Design review: a minibinder for UPF0125 protein F4X98_04180

The starting design is a helical minibinder of 69 residues that sits against UPF0125 protein F4X98_04180, from Gammaproteobacteria, mainly through its fourth helix.

Target sequence: MKIELVHTDADGTRTACVDVPVGTTVADAVAVSRFAGKGAAAFAVYGRPVRHDRILEEGDRVELLSELLVDPKDARRMRAVHQGSGKETPMKRGAK

Starting design: SEEEFYKVMDEGYDAIEERDEEGIRYIMENELGVDVEEYEEEIKSEEDLIYLFKIFLMIYQFNYLKINQ

Predicted structure:
Amino acid sequence: MKIELVHTDADGTRTACVDVPVGTTVADAVAVSRFAGKGAAAFAVYGRPVRHDRILEEGDRVELLSELLVDPKDARRMRAVHQGSGKETPMKRGAK
Amino acid sequence: SEEEFYKVMDEGYDAIEERDEEGIRYIMENELGVDVEEYEEEIKSEEDLIYLFKIFLMIYQFNYLKINQ
């Protein structure tokens, strides 16, 4: 059966297609793909969480989820950098 | 929308840090579009709710990055 895998992180989106036996799990499909060893934080199928032992069905698209890139300190730091890139005017000091 | 993405992530992190279960459920339903009722039987503790919430934040991040590559 044919399974599609999609991995997205800060560097971009990558896809793969694997042909695996019926009864293959999410973890098994990942292990035979080029994403083996990527260390996904979690998995989803069509935007719904699944465990690594979920048995896949023909035509399933497995989403390999990355660790959360934004924490409170990094989020504030990244907003300052992105706001300086021209989409919005620079924040005034003490603006609220 | 980049501004909306960072706002949602920041609110999500604050809710997790404060262990604000009502706030987490609100964000899941109103920001992430999750029907929390579908998952209530899987949520047996505060830790289960936080774990599930983190996965939905990862899905939200996945979709944002895919669109805004």

On binder helix 4, I55, F56, M58, I59 and F62 cover a largely nonpolar target surface that includes V6, T8, A41, A42, A44, P49 and L65. Binder L57 and Q61 meet the adjoining target loop around L68. Helix 1 holds the same loop at target V70 through Y6, M9 and Y13, while E38 on helix 3 forms a salt bridge with target R48.

All structures and effects described here are computed predictions, not measurements. Swaps are always in the binder, and each trial is compared with the parent sequence, the best design up to that point.

Trial 1. Here's my read on E3->K with K66->L: probably a gain in predicted affinity. On helix 4, K66 only grazes target T8 and T13, whereas leucine settles against T13. Nearby, binder L65 gains contact with target L69, and binder Q69 hydrogen-bonds to the backbone of target G12. Leucine plausibly suits the threonine methyl group better than a charged lysine does. Position 3 has no steady contact either way, though its share cannot be separated. Both swaps are carried forward.

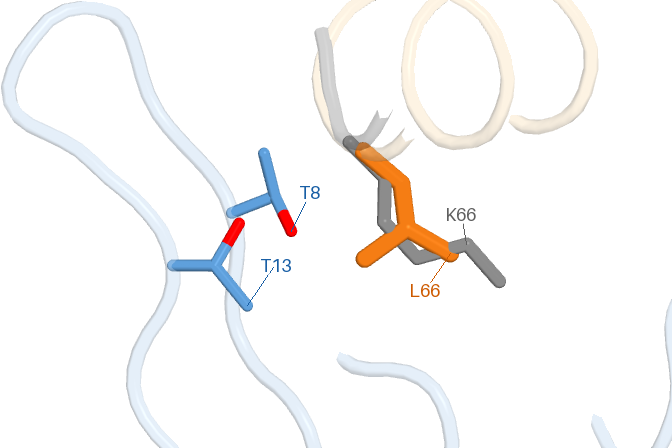
K66->L beside target T8 and T13, with the old side chain in gray, the new one in orange and target residues in blue. Only one of the repeated predictions is pictured each time, with dashes for its possible hydrogen bonds; a bond that most other predictions lack is treated as absent in the text.

Trial 2. The E4->R, Y13->L mutant is predicted to bind the target more avidly than the parent sequence. On helix 1, Y13 spreads over target L68, V70, D71 and P72 and hydrogen-bonds to the V70 backbone. Leucine keeps only the nonpolar contact with V70, and position 4 stays off the interface. Binder Q69 does gain a hydrogen bond to target T13, but the contacts offer no clear explanation for the gain. Both swaps join the parent sequence.

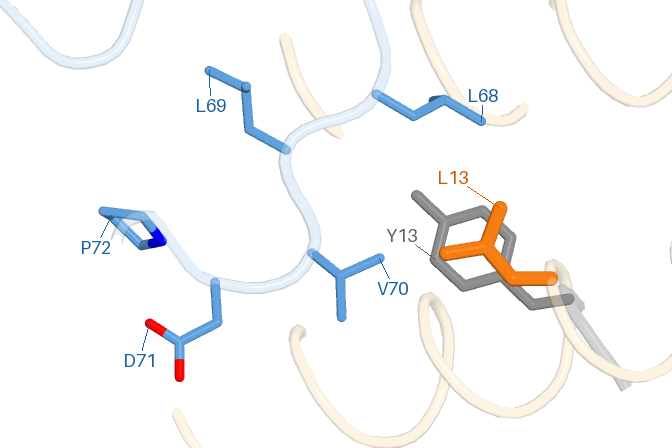
Y13->L against the target stretch from L68 to P72.

Trial 3. Predicted affinity for the D10->A, V36->L variant stays about the same. Binder D10 on helix 1 lies near the like charge of target D74; alanine removes that pairing and touches target A75 and R79. Position 36 on helix 3 makes no lasting contact as either residue. Relieving the repulsion with a small side chain seems to be worth little, unless the other swap masks a benefit. Neither is kept.

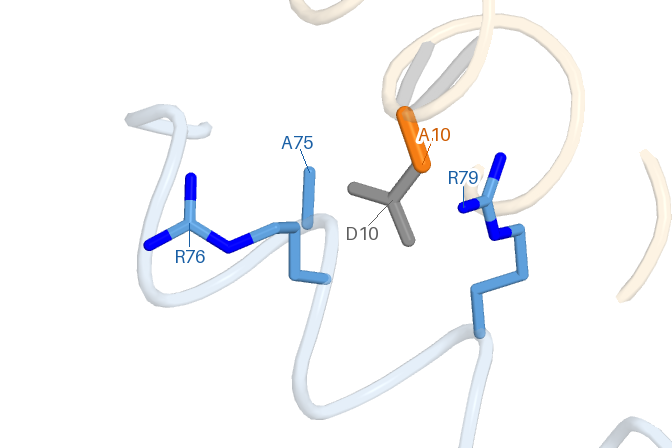
D10->A near target A75, R76 and R79, with the old binder laid onto the new pose.

Trial 4. Under L13->I, E38->Q and F62->G, the modelled affinity of this binder moves downward. F62 lies across target V6, T8, E63 and L65, and glycine leaves only a faint contact with T8. The pose shifts, and binder L65 loses target T8. Q38 trades the salt bridge to target R48 for a hydrogen bond, while I13 still meets target V70. The missing ring is the likeliest cause, although it is not tested alone. The parent sequence stands.

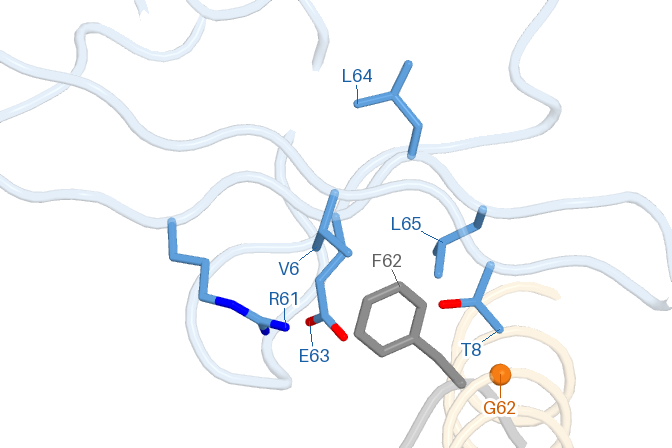
F62->G over target V6, T8, E63 and L65.

Trial 5. Once Y6->A and Q69->R are made, the predicted interaction with the target is severely undermined. Y6 rests against target V70 and D71, which alanine does not reach. Q69, at the binder's C-terminus, touches target G12 and hydrogen-bonds to the backbone of D9 and T13 and to the T13 side chain. Arginine holds none of these, perhaps because it is longer and its side chain cannot accept hydrogen bonds. Either loss could matter, and both swaps are dropped.

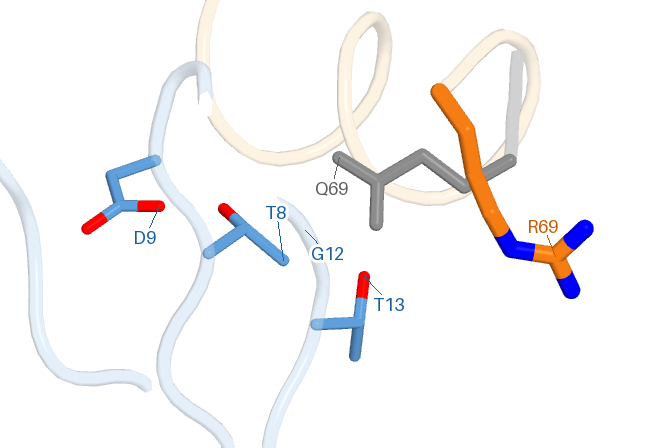
Q69->R beside target T8, D9, G12 and T13.

Trial 6. Computed binding with L13->F and M58->F worsens sharply. Position 13 moves its contact from target V70 to L68. F58 retains methionine's partners, target A41, L65 and L68, and adds E67, so lost contacts hardly account for the size of the drop. Two rigid rings may crowd target L68 where aliphatic side chains can adapt to it. The parent sequence is unchanged.

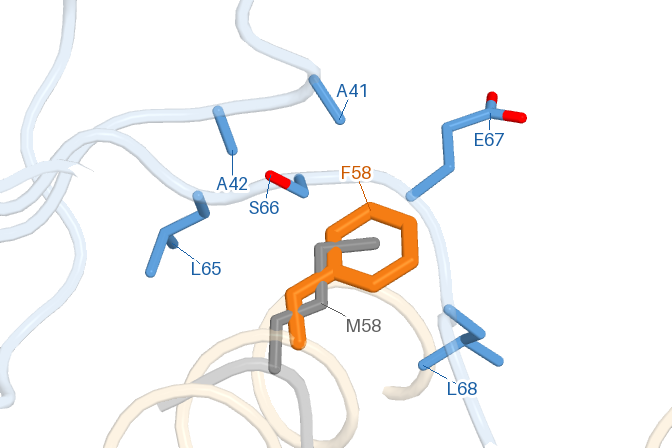
M58->F among target A41, L65, E67 and L68.

Trial 7. My read on E38->D with F62->L is probably a large loss in predicted affinity. Aspartate is one methylene shorter than glutamate and no longer bridges to target R48. L62 keeps target L65 but gives up V6, T8 and E63. Together with trial 4, this suggests that the strand surface needs a broad side chain, though both trials also remove the salt bridge. Neither swap is retained.

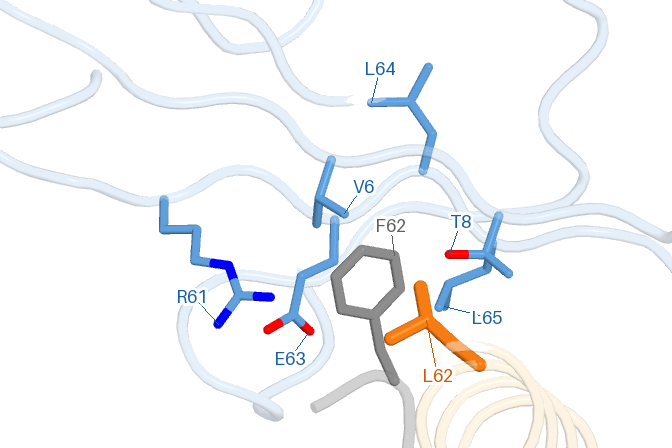
F62->L over target V6, T8, E63 and L65.

Trial 8. The Y39->E, L57->V mutant is expected to bind less avidly than the parent sequence. On helix 3, Y39 only brushes target R48 and P49, and glutamate makes a new salt bridge to R48. V57 still contacts target L68, so the contacts do not explain the decline. Valine is shorter and less favorable in a helix than leucine, and a second acid may add little at an arginine already paired with binder E38. Both swaps are set aside.

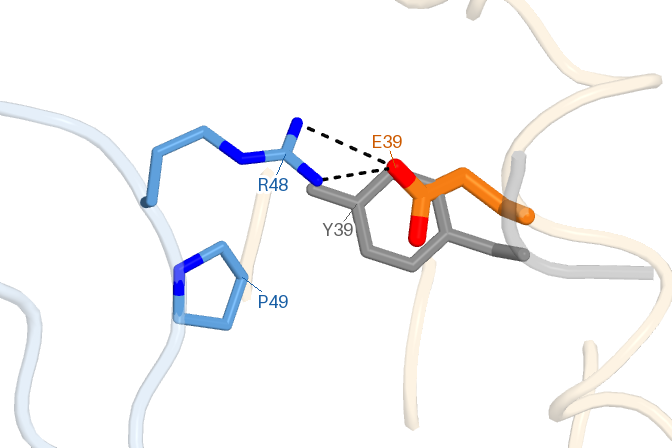
Y39->E next to target R48 and P49.

Trial 9. Predicted affinity for the L13->Y, Q61->V, Q69->L variant goes down steeply. Q61 hydrogen-bonds to the backbone of target E67 and L69 while lying against L68 and L69; valine scarcely reaches L68. Leucine at binder position 69 exchanges the hydrogen bonds to target D9 and T13 for contact with A10. Y13 touches more of the target loop and bonds to its backbone at L69. Binder K54 gains target L68 as binder M9 loses it, and binder F62 adds target H7. These gains apparently cannot replace the two amides, and the parent sequence stays.

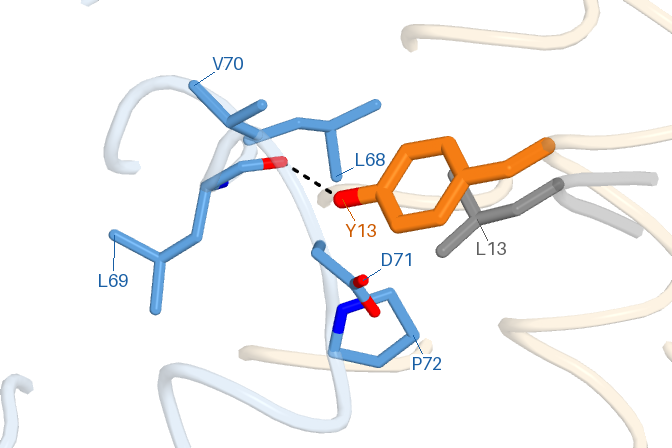
L13->Y against target L68, L69, V70 and P72.

Trial 10. Under I59->V and Q69->A, computed affinity moves downward. Valine, one carbon smaller, keeps target G47 and L65 but loses A44 and P49. Alanine cannot make the glutamine's side-chain hydrogen bonds and is left skimming target G12. Both swaps thin the interface, so either could be responsible, and neither goes forward.

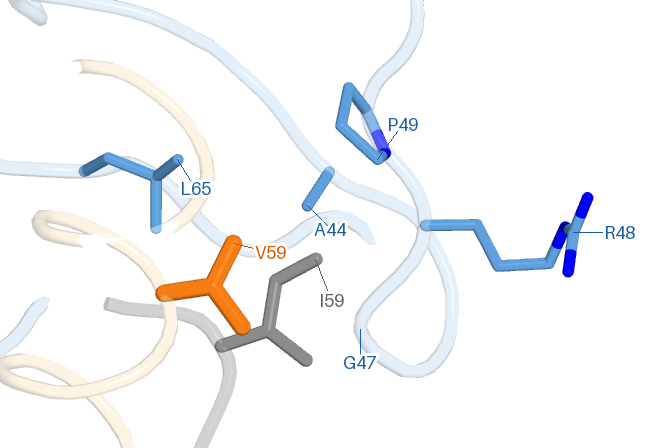
I59->V among target A44, G47, P49 and L65.

Trial 11. Once F5->E, I55->V and Q61->I are made, the modelled interaction is weakened. Position 5 stays clear of the target, and V55 keeps target A42 and P49. I61 touches target L69 but lacks the backbone hydrogen bonds. The pose shifts: binder M9, L57 and M58 all lose target L68, while helix 1 gains contacts with target A75, M78 and R79. This suggests that Q61 helps hold the target loop in register. The swaps are discarded.

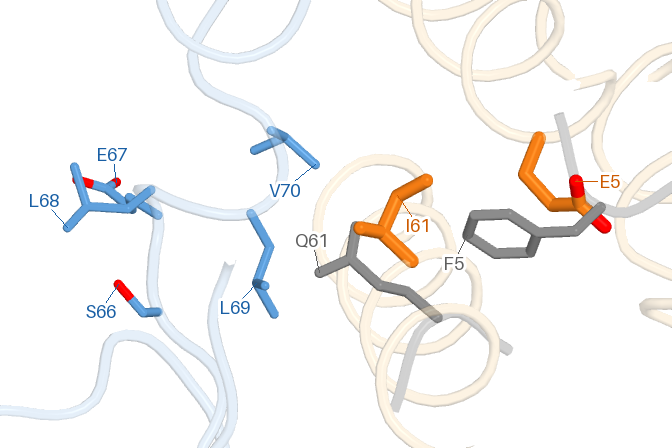
Q61->I and F5->E with the target loop from S66 to V70.

Trial 12. Predicted binding with F5->W and M58->I worsens greatly. In the parent sequence, F5 has no stable target contact and M58 sits among target A41, L65 and L68. The variant cannot be placed reliably on the target, so its contacts are unknown. A branched isoleucine might fit the methionine site poorly, or tryptophan might disturb the binder's own fold. The parent sequence is retained.

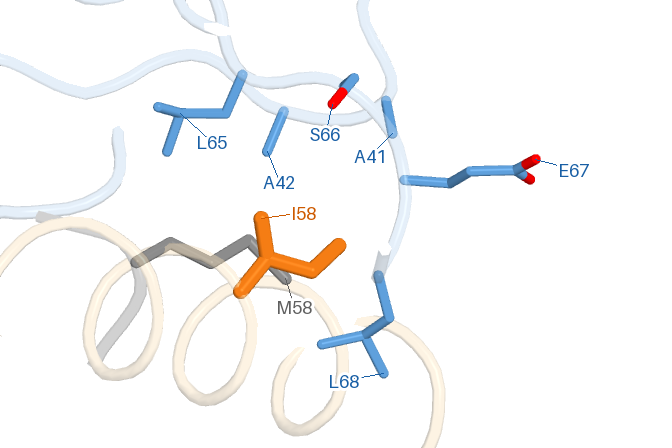
M58->I with target A41, A42, L65 and L68.

Trial 13. Here's my read on D10->G, F56->H and L57->I: probably a loss in modelled affinity. G10 makes only glancing contact with target A75 and R79, H56 keeps target P49, and I57 keeps target L68. Helix 1 even gains contacts with target V70, M78 and H82, so the cause is not evident from the interface. Glycine may loosen that helix, and polar histidine may be a poorer partner for proline. None of the swaps is kept.

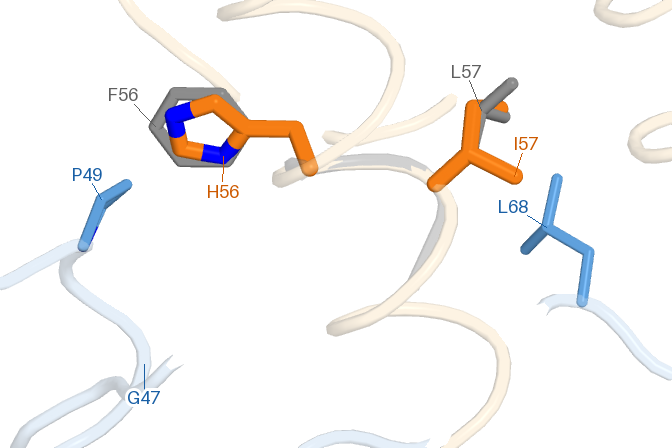
F56->H and L57->I near target G47, P49 and L68, with the old binder laid onto the new pose.

Trial 14. The Y39->K, I55->V, L57->M mutant is predicted to bind less avidly than the parent sequence. V55 and M57 preserve the contacts of the residues they replace. K39 finds no steady partner, and binder E38 loses its salt bridge to target R48. The lysine may repel that arginine or compete for E38, although subtler packing changes on helix 4 could contribute. The parent sequence stands.

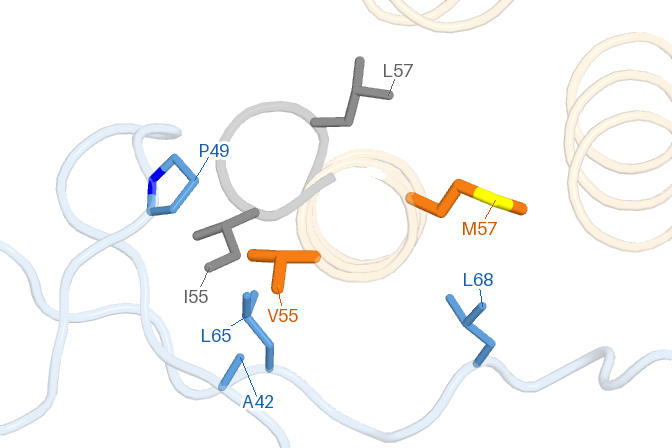
I55->V and L57->M with target A42, P49, L65 and L68.

Trial 15. Predicted affinity for the F5->Y, M9->I variant is essentially unchanged. Position 5 remains off the interface. M9 lies against target L68 and V70, whereas isoleucine only skims L68, and binder M58 picks up target S66. Position 9 therefore appears fairly tolerant, but the swaps are not adopted.

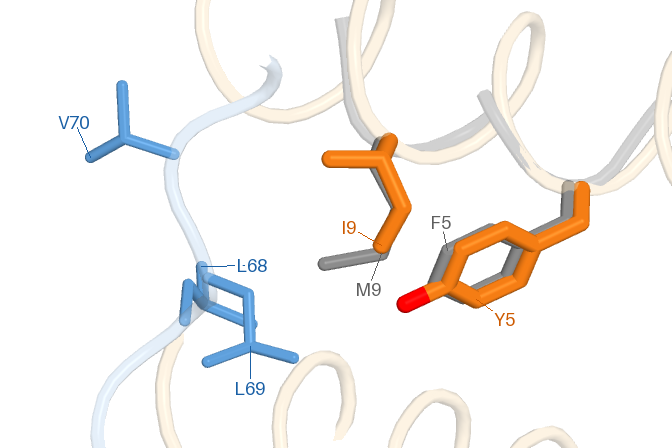
M9->I and F5->Y with target L68, L69 and V70.

Trial 16. Under D10->F, E11->A and K54->R, the predicted affinity of this binder moves upward. Phenylalanine removes the acid near target D74 and spans target V70, A75 and R79. Since the alanine variant in trial 3 is about neutral, any benefit here may owe more to the ring than to charge removal. On helix 4, K54 hardly meets target L68, while arginine forms a salt bridge with target E67. Position 11 has no steady contact before or after. The credit cannot be divided, and all three swaps are kept.

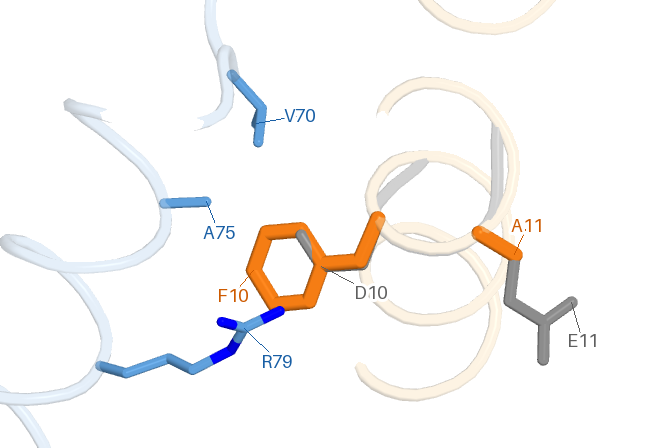
D10->F and E11->A near target V70, A75 and R79, with the old binder laid onto the new pose.

The best design overall comes from trial 16 and carries E3->K, E4->R, D10->F, E11->A, Y13->L, K54->R and K66->L. It is predicted to bind far better than the starting design, and its interface is modelled with confidence.

Final design: SEKRFYKVMFAGLDAIEERDEEGIRYIMENELGVDVEEYEEEIKSEEDLIYLFRIFLMIYQFNYLLINQ

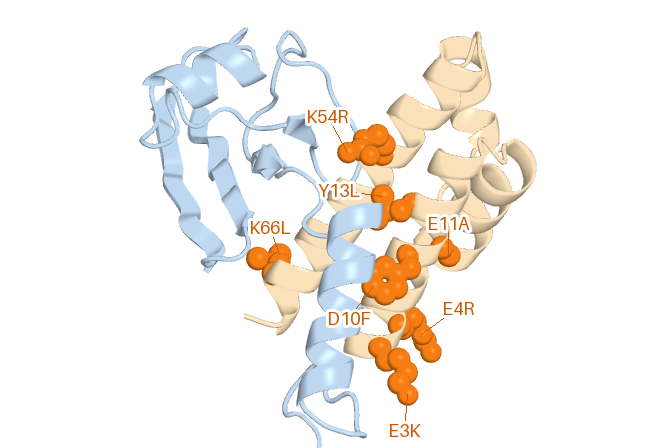
The whole final complex, with the target in pale blue, the binder in pale orange and side chains that differ from the start as orange spheres.

The predictions favor a binder whose helix 4 lays full-sized nonpolar side chains over the target's strands and around target P49 and L68: I55, F56, L57, a flexible M58, I59 and an aromatic F62, with leucine at 66. They favor glutamines at binder positions 61 and 69 to hydrogen-bond with the target backbone. On helix 1, they favor Y6, F10 and L13 around target V70. At the edges, they favor complementary charge, with binder E38 facing target R48 and binder R54 facing target E67.

Because every trial combines swaps, these preferences are inferences. On that evidence, the changes to avoid are shrinking binder positions 6, 59 or 62, replacing either glutamine, putting a ring at 13 or 58 or a beta-branched residue at 57 or 58, and breaking the salt bridge to target R48.